Designing a nanobody against a nucleotide modification associated domain protein

An arginine projects from a helical surface of the target, a nucleotide modification associated domain-containing protein from Bacillota. Lysines, acidic residues, tyrosines and a leucine share the site with it. All structures and outcomes here are predictions from a structural model, plausible but untested by experiment.

The target sequence is: MNKLDRFIDLTDEMRGIYQAKNSDYGDSFGETYKKLGLVSAVTRISDKTNRLQNLCINESKVKDESIRDTLMDLANYAILTIIEMEG

The starting nanobody is: EVQLVESGGGLVQTGGSLRLSCTASGSTISDFNIGWYRQVPGTQYELVAGIKPDGGITYEDSVKGRFTISRDNAKNTLYLQMNSLKPEDTGMYYCAGTDEETEKDSWGQGTQVTVSS

This is the structural model for those sequences.
Amino acid sequence: MNKLDRFIDLTDEMRGIYQAKNSDYGDSFGETYKKLGLVSAVTRISDKTNRLQNLCINESKVKDESIRDTLMDLANYAILTIIEMEG
Amino acid sequence: EVQLVESGGGLVQTGGSLRLSCTASGSTISDFNIGWYRQVPGTQYELVAGIKPDGGITYEDSVKGRFTISRDNAKNTLYLQMNSLKPEDTGMYYCAGTDEETEKDSWGQGTQVTVSS
Repeated sequence: MNKLDRFIDLTDEMRGIYQAKNSDYGDSFGETYKKLGLVSAVTRISDKTNRLQNLCINESKVKDESIRDTLMDLANYAILTIIEMEG
Repeated sequence: EVQLVESGGGLVQTGGSLRLSCTASGSTISDFNIGWYRQVPGTQYELVAGIKPDGGITYEDSVKGRFTISRDNAKNTLYLQMNSLKPEDTGMYYCAGTDEETEKDSWGQGTQVTVSS
């Protein structure tokens, strides 16, 4: 499978994650962004980056799954940030 | 549904003290990255003080040494002790937090703090 096909598959998975969280929790990210602006979004992104840094010092298969999940969350927050900036 | 309710605001003279309380329902605040935010209407909200589930505490530089954040997990209540208040501390104070597991944010309705000269 080429990288384009994998990119498409990953973006489909990201949509599923977003839809599930938005259905369960509502748009609290957007509400906080209205109050705090870009700094709130950057803080969320920074927290995920810090978690990735901490995970890099562990040498287990559980670490690899946690890195993937954290990267997916980070990507979703980046997209959500663009949505709020352009809204 | 998580609800946060602030109380303890009021009018106080420069140099005075106030203690704010935030009582949570619908969730346990010990699982939250939770803190106090303030706003003068028409301006940006700013973090005043925060406390993490592991007990880690952060203060905004202008309040360090004057304000103390604390948490009573048995009462599901967050506190902000504000000493040596200045007119620039005037604003609407909000309790707000993020559930570390779900990453959902919750905000209270706010309590007004007014510091007169």

Numbering runs sequentially along each chain, without an antibody scheme, and every mutation is in the binder. At the start, the binder's CDR3 loop reaches that arginine, Arg44, while its framework residues Tyr37, Tyr45 and Trp107 cover the target's Lys35 and Leu36.

What does T98P+D105S do in CDR3, where Thr98 grazes the target's Arg44, and Asp105 forms a salt bridge with that arginine and hydrogen bonds with the target's Ser28 and Thr32? The variant ranks worse than the start. It has no reliable pose, so the lost charge and proline's backbone constraint are only possible causes.

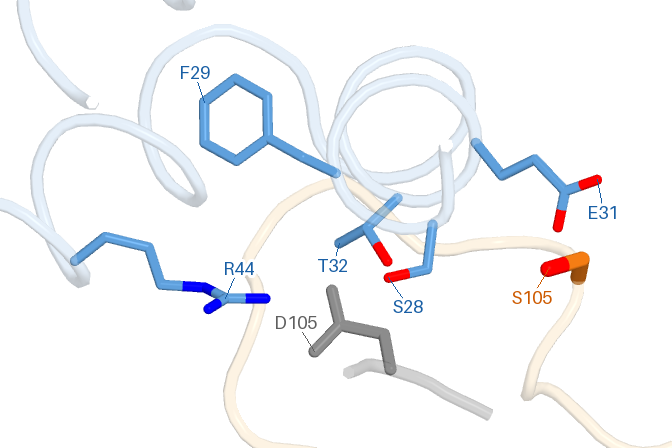
D105S is overlaid on the earlier pose, with the old side chain gray, the new one orange, and target residues including Ser28, Thr32 and Arg44 blue. In every panel, a dashed line is a polar contact in that particular model; the text follows the consensus of the predictions, so the two can differ.

How does T98H+E100R+T102I fare, given that Thr98 skims the target's Arg44, Glu100 has no steady partner and Thr102 rests on the target's Tyr25? Predicted affinity increases, making this the running best. His98 packs against Arg44 and hydrogen bonds to it, Arg100 remains unpaired, and Ile102 brushes the target's Lys21, which loses its salt bridge to binder Glu103. The histidine contact may help, but its share cannot be separated.

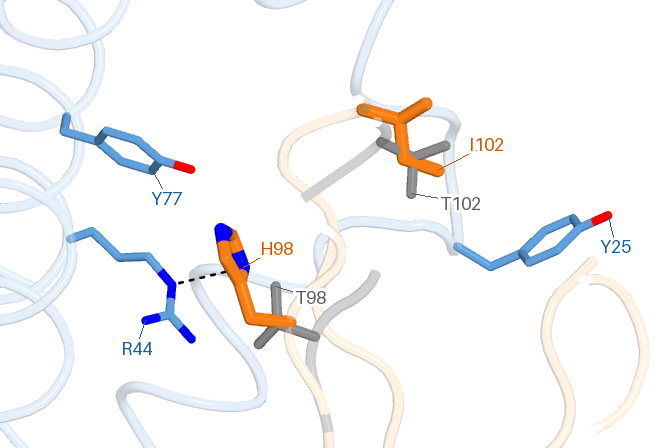
T98H+T102I is shown with the target's Tyr25, Arg44 and Tyr77.

Binder Glu103 pairs with the target's Lys48 and hydrogen bonds to its Tyr77, while binder Lys104 now only grazes the target's Ser28. What follows from E103D+K104V? It ranks better and is carried forward. Asp103 keeps those bonds and adds a salt bridge and backbone hydrogen bond to the target's Lys21. Val104 lies against Lys21 and Tyr25, though His98 loses its hydrogen bond. The shorter acid may fit better between the lysines, with valine supplying nonpolar contact.

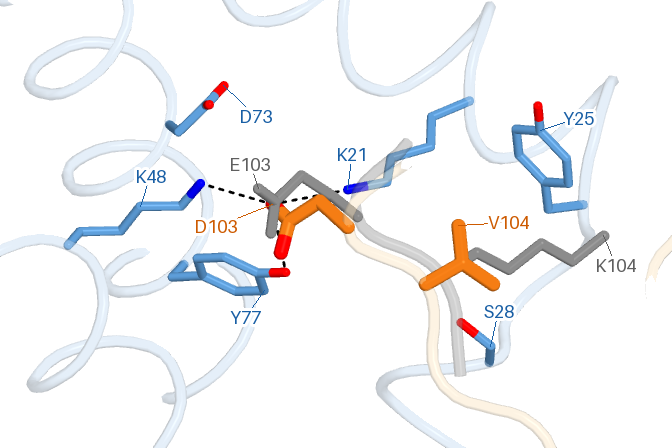
E103D+K104V is shown with the target's Lys21, Tyr25, Lys48 and Tyr77.

With Asp103 bridging the target's lysines and Val104 against its Lys21 and Tyr25, what does D103E+V104A do? Computed binding goes down. Glu103 keeps the Lys48 salt bridge but loses the one to Lys21, and Ala104 reaches only Tyr25. These losses apparently outweigh a new backbone hydrogen bond from binder Ile102 to Lys21.

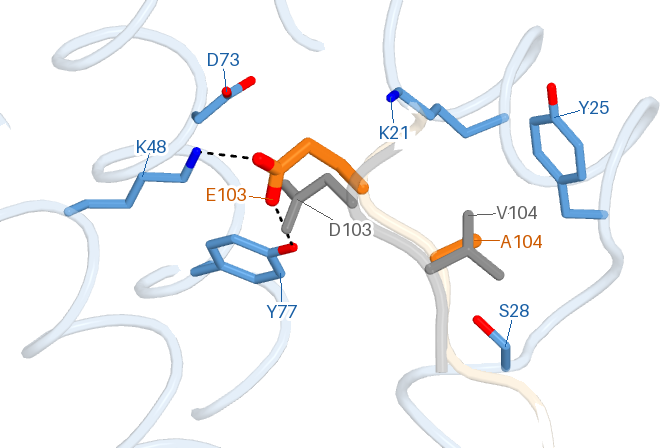
D103E+V104A appears beside the target's Lys21, Tyr25 and Lys48.

What of I102M+D103N, which replaces an isoleucine now resting on the target's Tyr25 and the acid between its lysines? The variant ranks far worse, and no dependable pose emerges. Asparagine resembles aspartate in shape but cannot form salt bridges, a likely cost, although methionine may contribute.

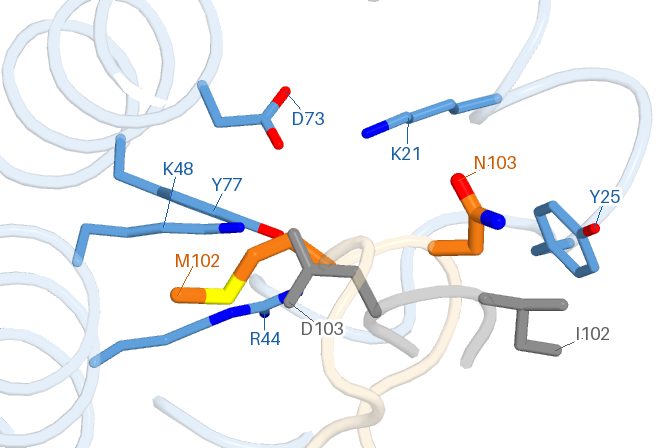
I102M+D103N appears beside the target's Lys21, Tyr25 and Lys48.

Binder His98 leans on the target's Arg44, and Asp105 pairs with its charge. How does H98D+D105S compare? It is predicted to be severely damaging. The binder's placement is uncertain, but an acid at 98 seemingly cannot replace the histidine and the acid at 105.

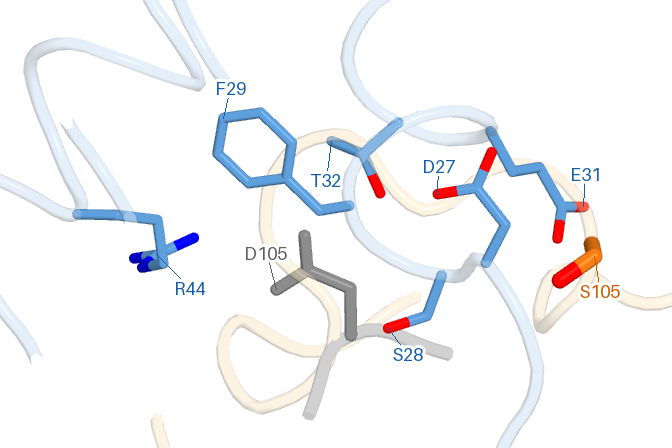
D105S is overlaid on the earlier pose near the target's Ser28, Thr32 and Arg44.

In CDR1, neither Asp31 nor Asn33 steadily touches the target. What does D31Y+N33D bring? The modelled interaction gets stronger, and this becomes the running best. Tyr31 finds no lasting partner, and Asp33 sits near the like charge of the target's Asp47, so the contacts do not explain the gain.

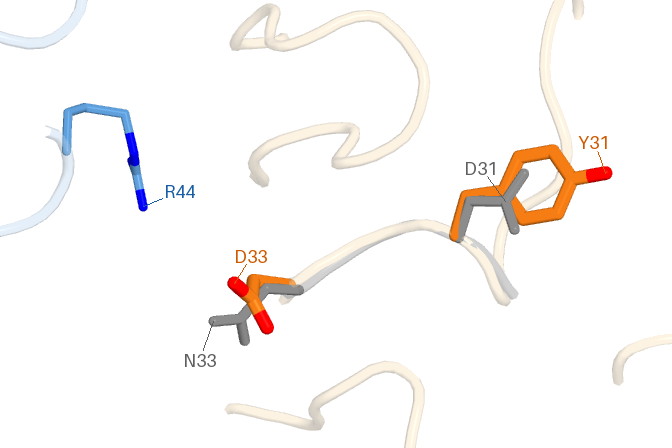
D31Y+N33D is drawn with the target's Arg44.

Binder Arg100 now forms a salt bridge with the target's Asp47, and Asp105 still holds the target's Arg44 and Thr32. What happens with R100Y+D105G? Predicted affinity decreases. Tyr100 hydrogen bonds to Arg44 and Asp47, while Gly105 keeps only the backbone bond to the target's Ser28. Neutral contacts probably do not repay the lost charge pairs.

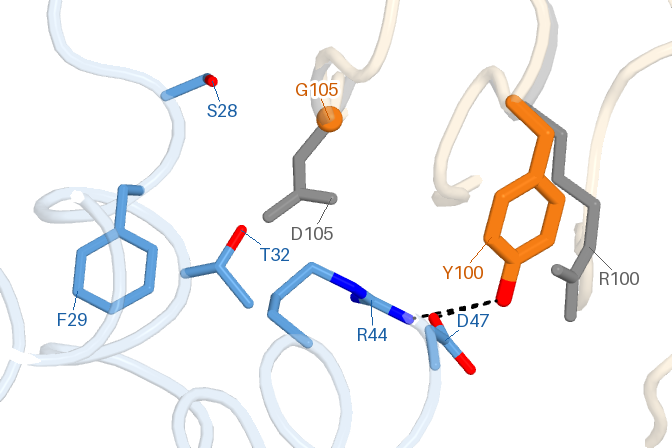
R100Y+D105G is drawn with the target's Ser28, Arg44 and Asp47.

How does H98Y+R100Y+I102L fare, replacing residues that meet the target's Arg44, Asp47 and Tyr25, respectively? It ranks worse. Each new side chain packs against the same partner, but the Asp47 salt bridge disappears, as does the hydrogen bond from binder Asp105 to the target's Thr32. Those polar losses may be responsible.

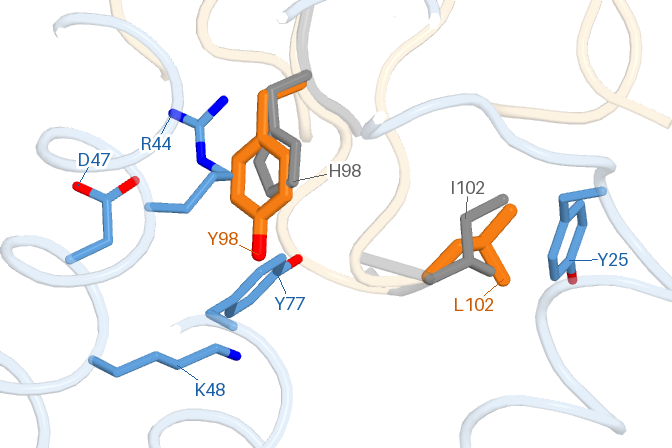
H98Y+I102L is shown with the target's Tyr25, Arg44 and Asp47.

What does D103T+D105H do, exchanging the acids paired with the target's Lys21, Lys48 and Arg44? Computed binding goes down sharply. No trustworthy pose remains, plausibly because neither replacement offers these basic residues a negative charge.

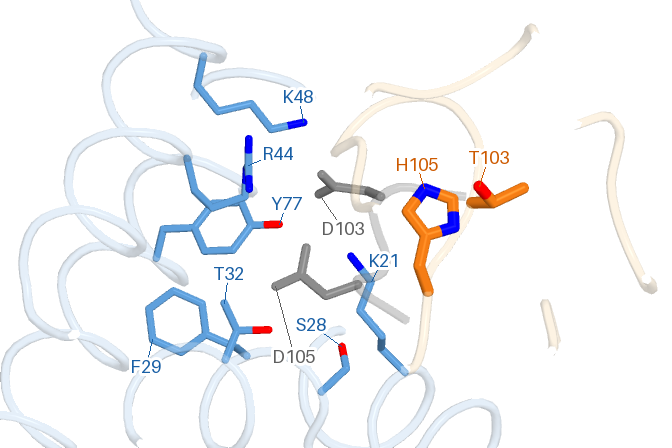
D103T+D105H is overlaid on the earlier pose near the target's Lys21, Arg44 and Lys48.

And if the same salt-bridging acids are changed by D103N+D105R? The modelled interaction gets much weaker, with no settled pose. Besides removing both negative charges, the mutations would put a positive one near the target's Arg44, where repulsion is likely.

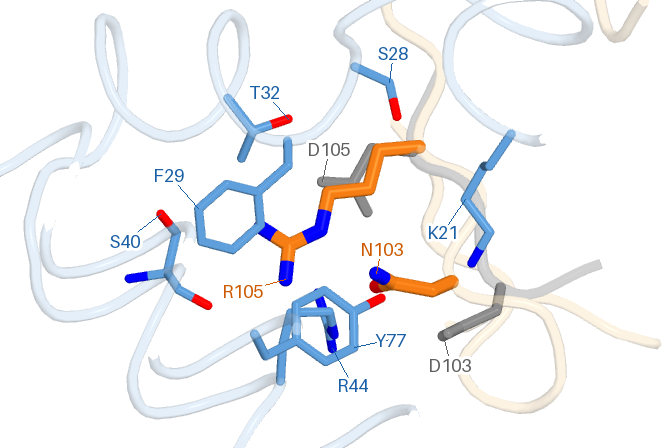
D103N+D105R is overlaid on the earlier pose near the target's Lys21, Arg44 and Tyr77.

What results from R100K+D105S, at the positions paired with the target's Asp47 and Arg44? The combination is predicted to be damaging. Lys100 preserves the Asp47 salt bridge, whereas Ser105 only skims the target's Ser28, Thr32 and Arg44. This suggests that losing Asp105 is the greater cost.

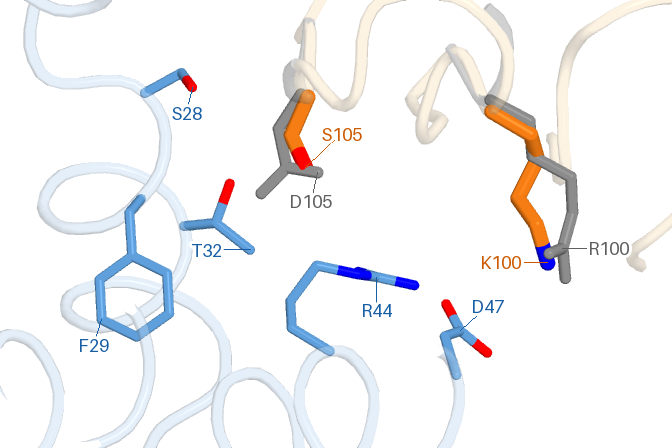
R100K+D105S appears beside the target's Thr32, Arg44 and Asp47.

Binder Arg100 pairs with the target's Asp47, and Asp103 with the target's Lys21 and Lys48. Where does R100Y+D103N rank? It ranks worse. Tyr100 hydrogen bonds to Asp47, and Asn103 to the target's Lys48 and Asp73. Trading salt bridges for hydrogen bonds seems unfavorable, even though binder Asp33 gains a salt bridge with the target's Arg44.

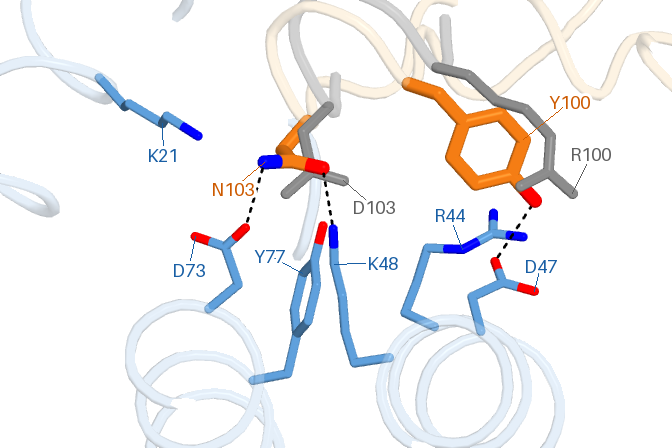
R100Y+D103N appears beside the target's Asp47, Lys48 and Asp73.

What about D33T+V104L, with Asp33 near the target's Asp47 and Val104 against its Lys21 and Tyr25? Predicted affinity decreases. Thr33 removes the like-charge approach but makes no steady contact, and Leu104 keeps only Tyr25. As with alanine at 104, the missing Lys21 contact may matter.

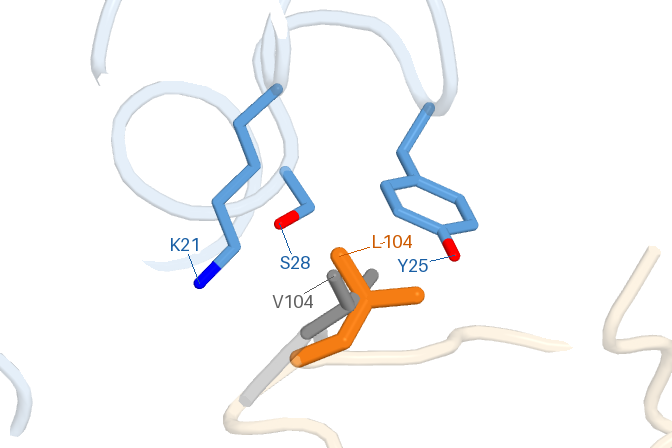
V104L is drawn with the target's Lys21, Tyr25 and Ser28.

How does R100K+D105G compare, again changing the partners of the target's Asp47 and Arg44? Computed binding goes down. Lys100 still pairs with Asp47, but Gly105 offers just a backbone bond to the target's Ser28. The absent carboxylate is again the likelier cause.

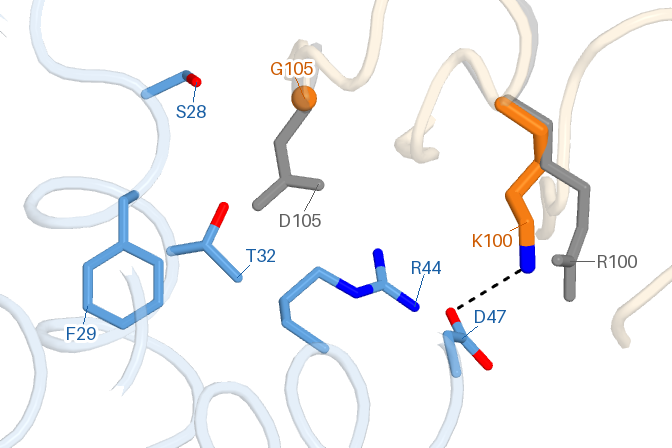
R100K+D105G is drawn with the target's Ser28, Arg44 and Asp47.

Neither Gly56 in CDR2 nor Glu101 in CDR3 has a steady target partner. What does G56I+E101K do? It is predicted to be tolerated, ranking about the same, and the running best is unchanged. Neither new residue engages the target, which may be why even a charge reversal matters little.

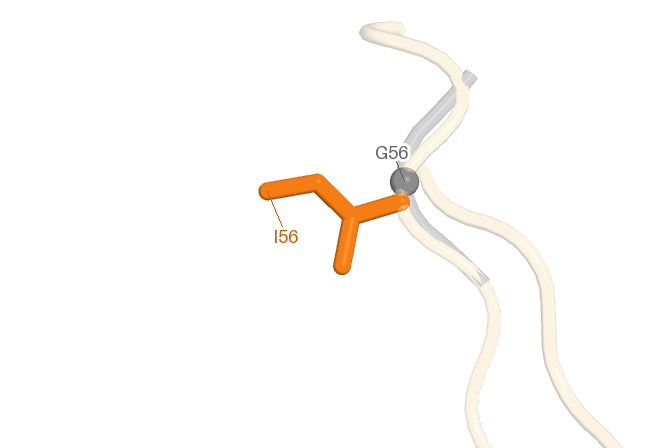
G56I is shown with no target residue close enough to draw.

What comes of P53T+I102L, where Pro53 in CDR2 has no lasting contact and Ile102 rests on the target's Tyr25? The variant ranks better and becomes the running best. Thr53 stays unengaged, Leu102 also rests on Tyr25, and binder Asp33 no longer sits close to the target's Asp47. A subtle change in fit is possible, but the contacts give no clear explanation.

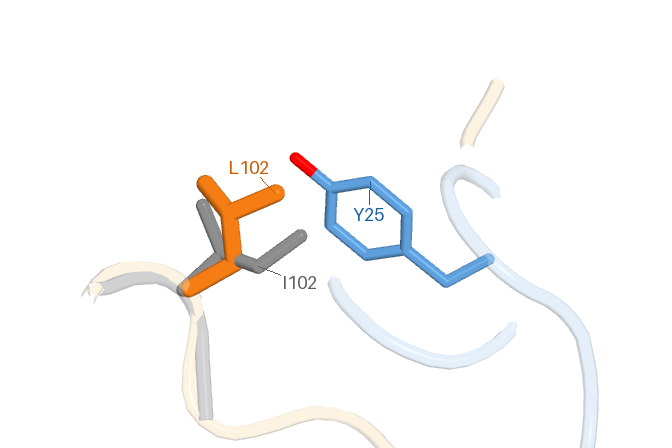
I102L is shown with the target's Tyr25.

This variant is the best overall, ranking far better than the start and having a confidently predicted interface. It carries D31Y+N33D+P53T+T98H+E100R+T102L+E103D+K104V.

Its sequence is: EVQLVESGGGLVQTGGSLRLSCTASGSTISYFDIGWYRQVPGTQYELVAGIKTDGGITYEDSVKGRFTISRDNAKNTLYLQMNSLKPEDTGMYYCAGHDRELDVDSWGQGTQVTVSS

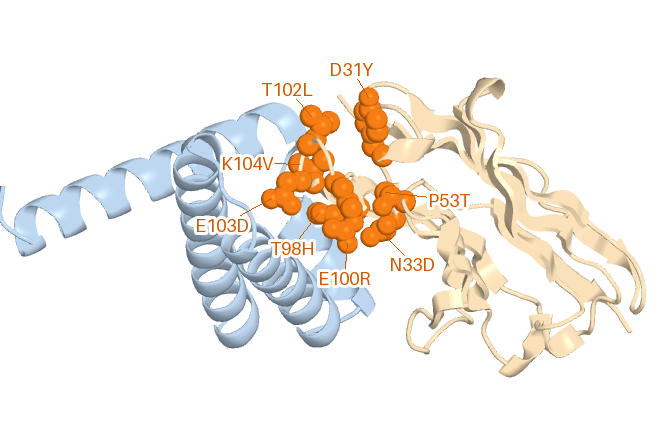
The whole final complex shows the target in pale blue and the binder in pale orange, with side chains that differ from the start as orange spheres.

The predictions favor a CDR3 that matches this target's charges. They prefer aspartate at binder position 103, between the target's Lys21 and Lys48 and bonded to its Tyr77, and aspartate at 105, facing its Arg44, Ser28 and Thr32. A positive side chain at 100, arginine in the best design, complements the target's Asp47.

Around these charges, the predictions favor histidine at 98 against the target's Arg44, leucine or isoleucine at 102 on its Tyr25, and valine at 104 touching both Tyr25 and Lys21. The binder's aromatic Tyr37, Tyr45 and Trp107 cover the target's Lys35 and Leu36, though no variant tests them. Because the mutations always come in groups, each single-position preference is an inference. The clearest thing to avoid is removing the acid at 103 or 105, since every variant that does so is predicted to bind more weakly. Variants with tyrosine at 100, or alanine or leucine at 104, also rank worse.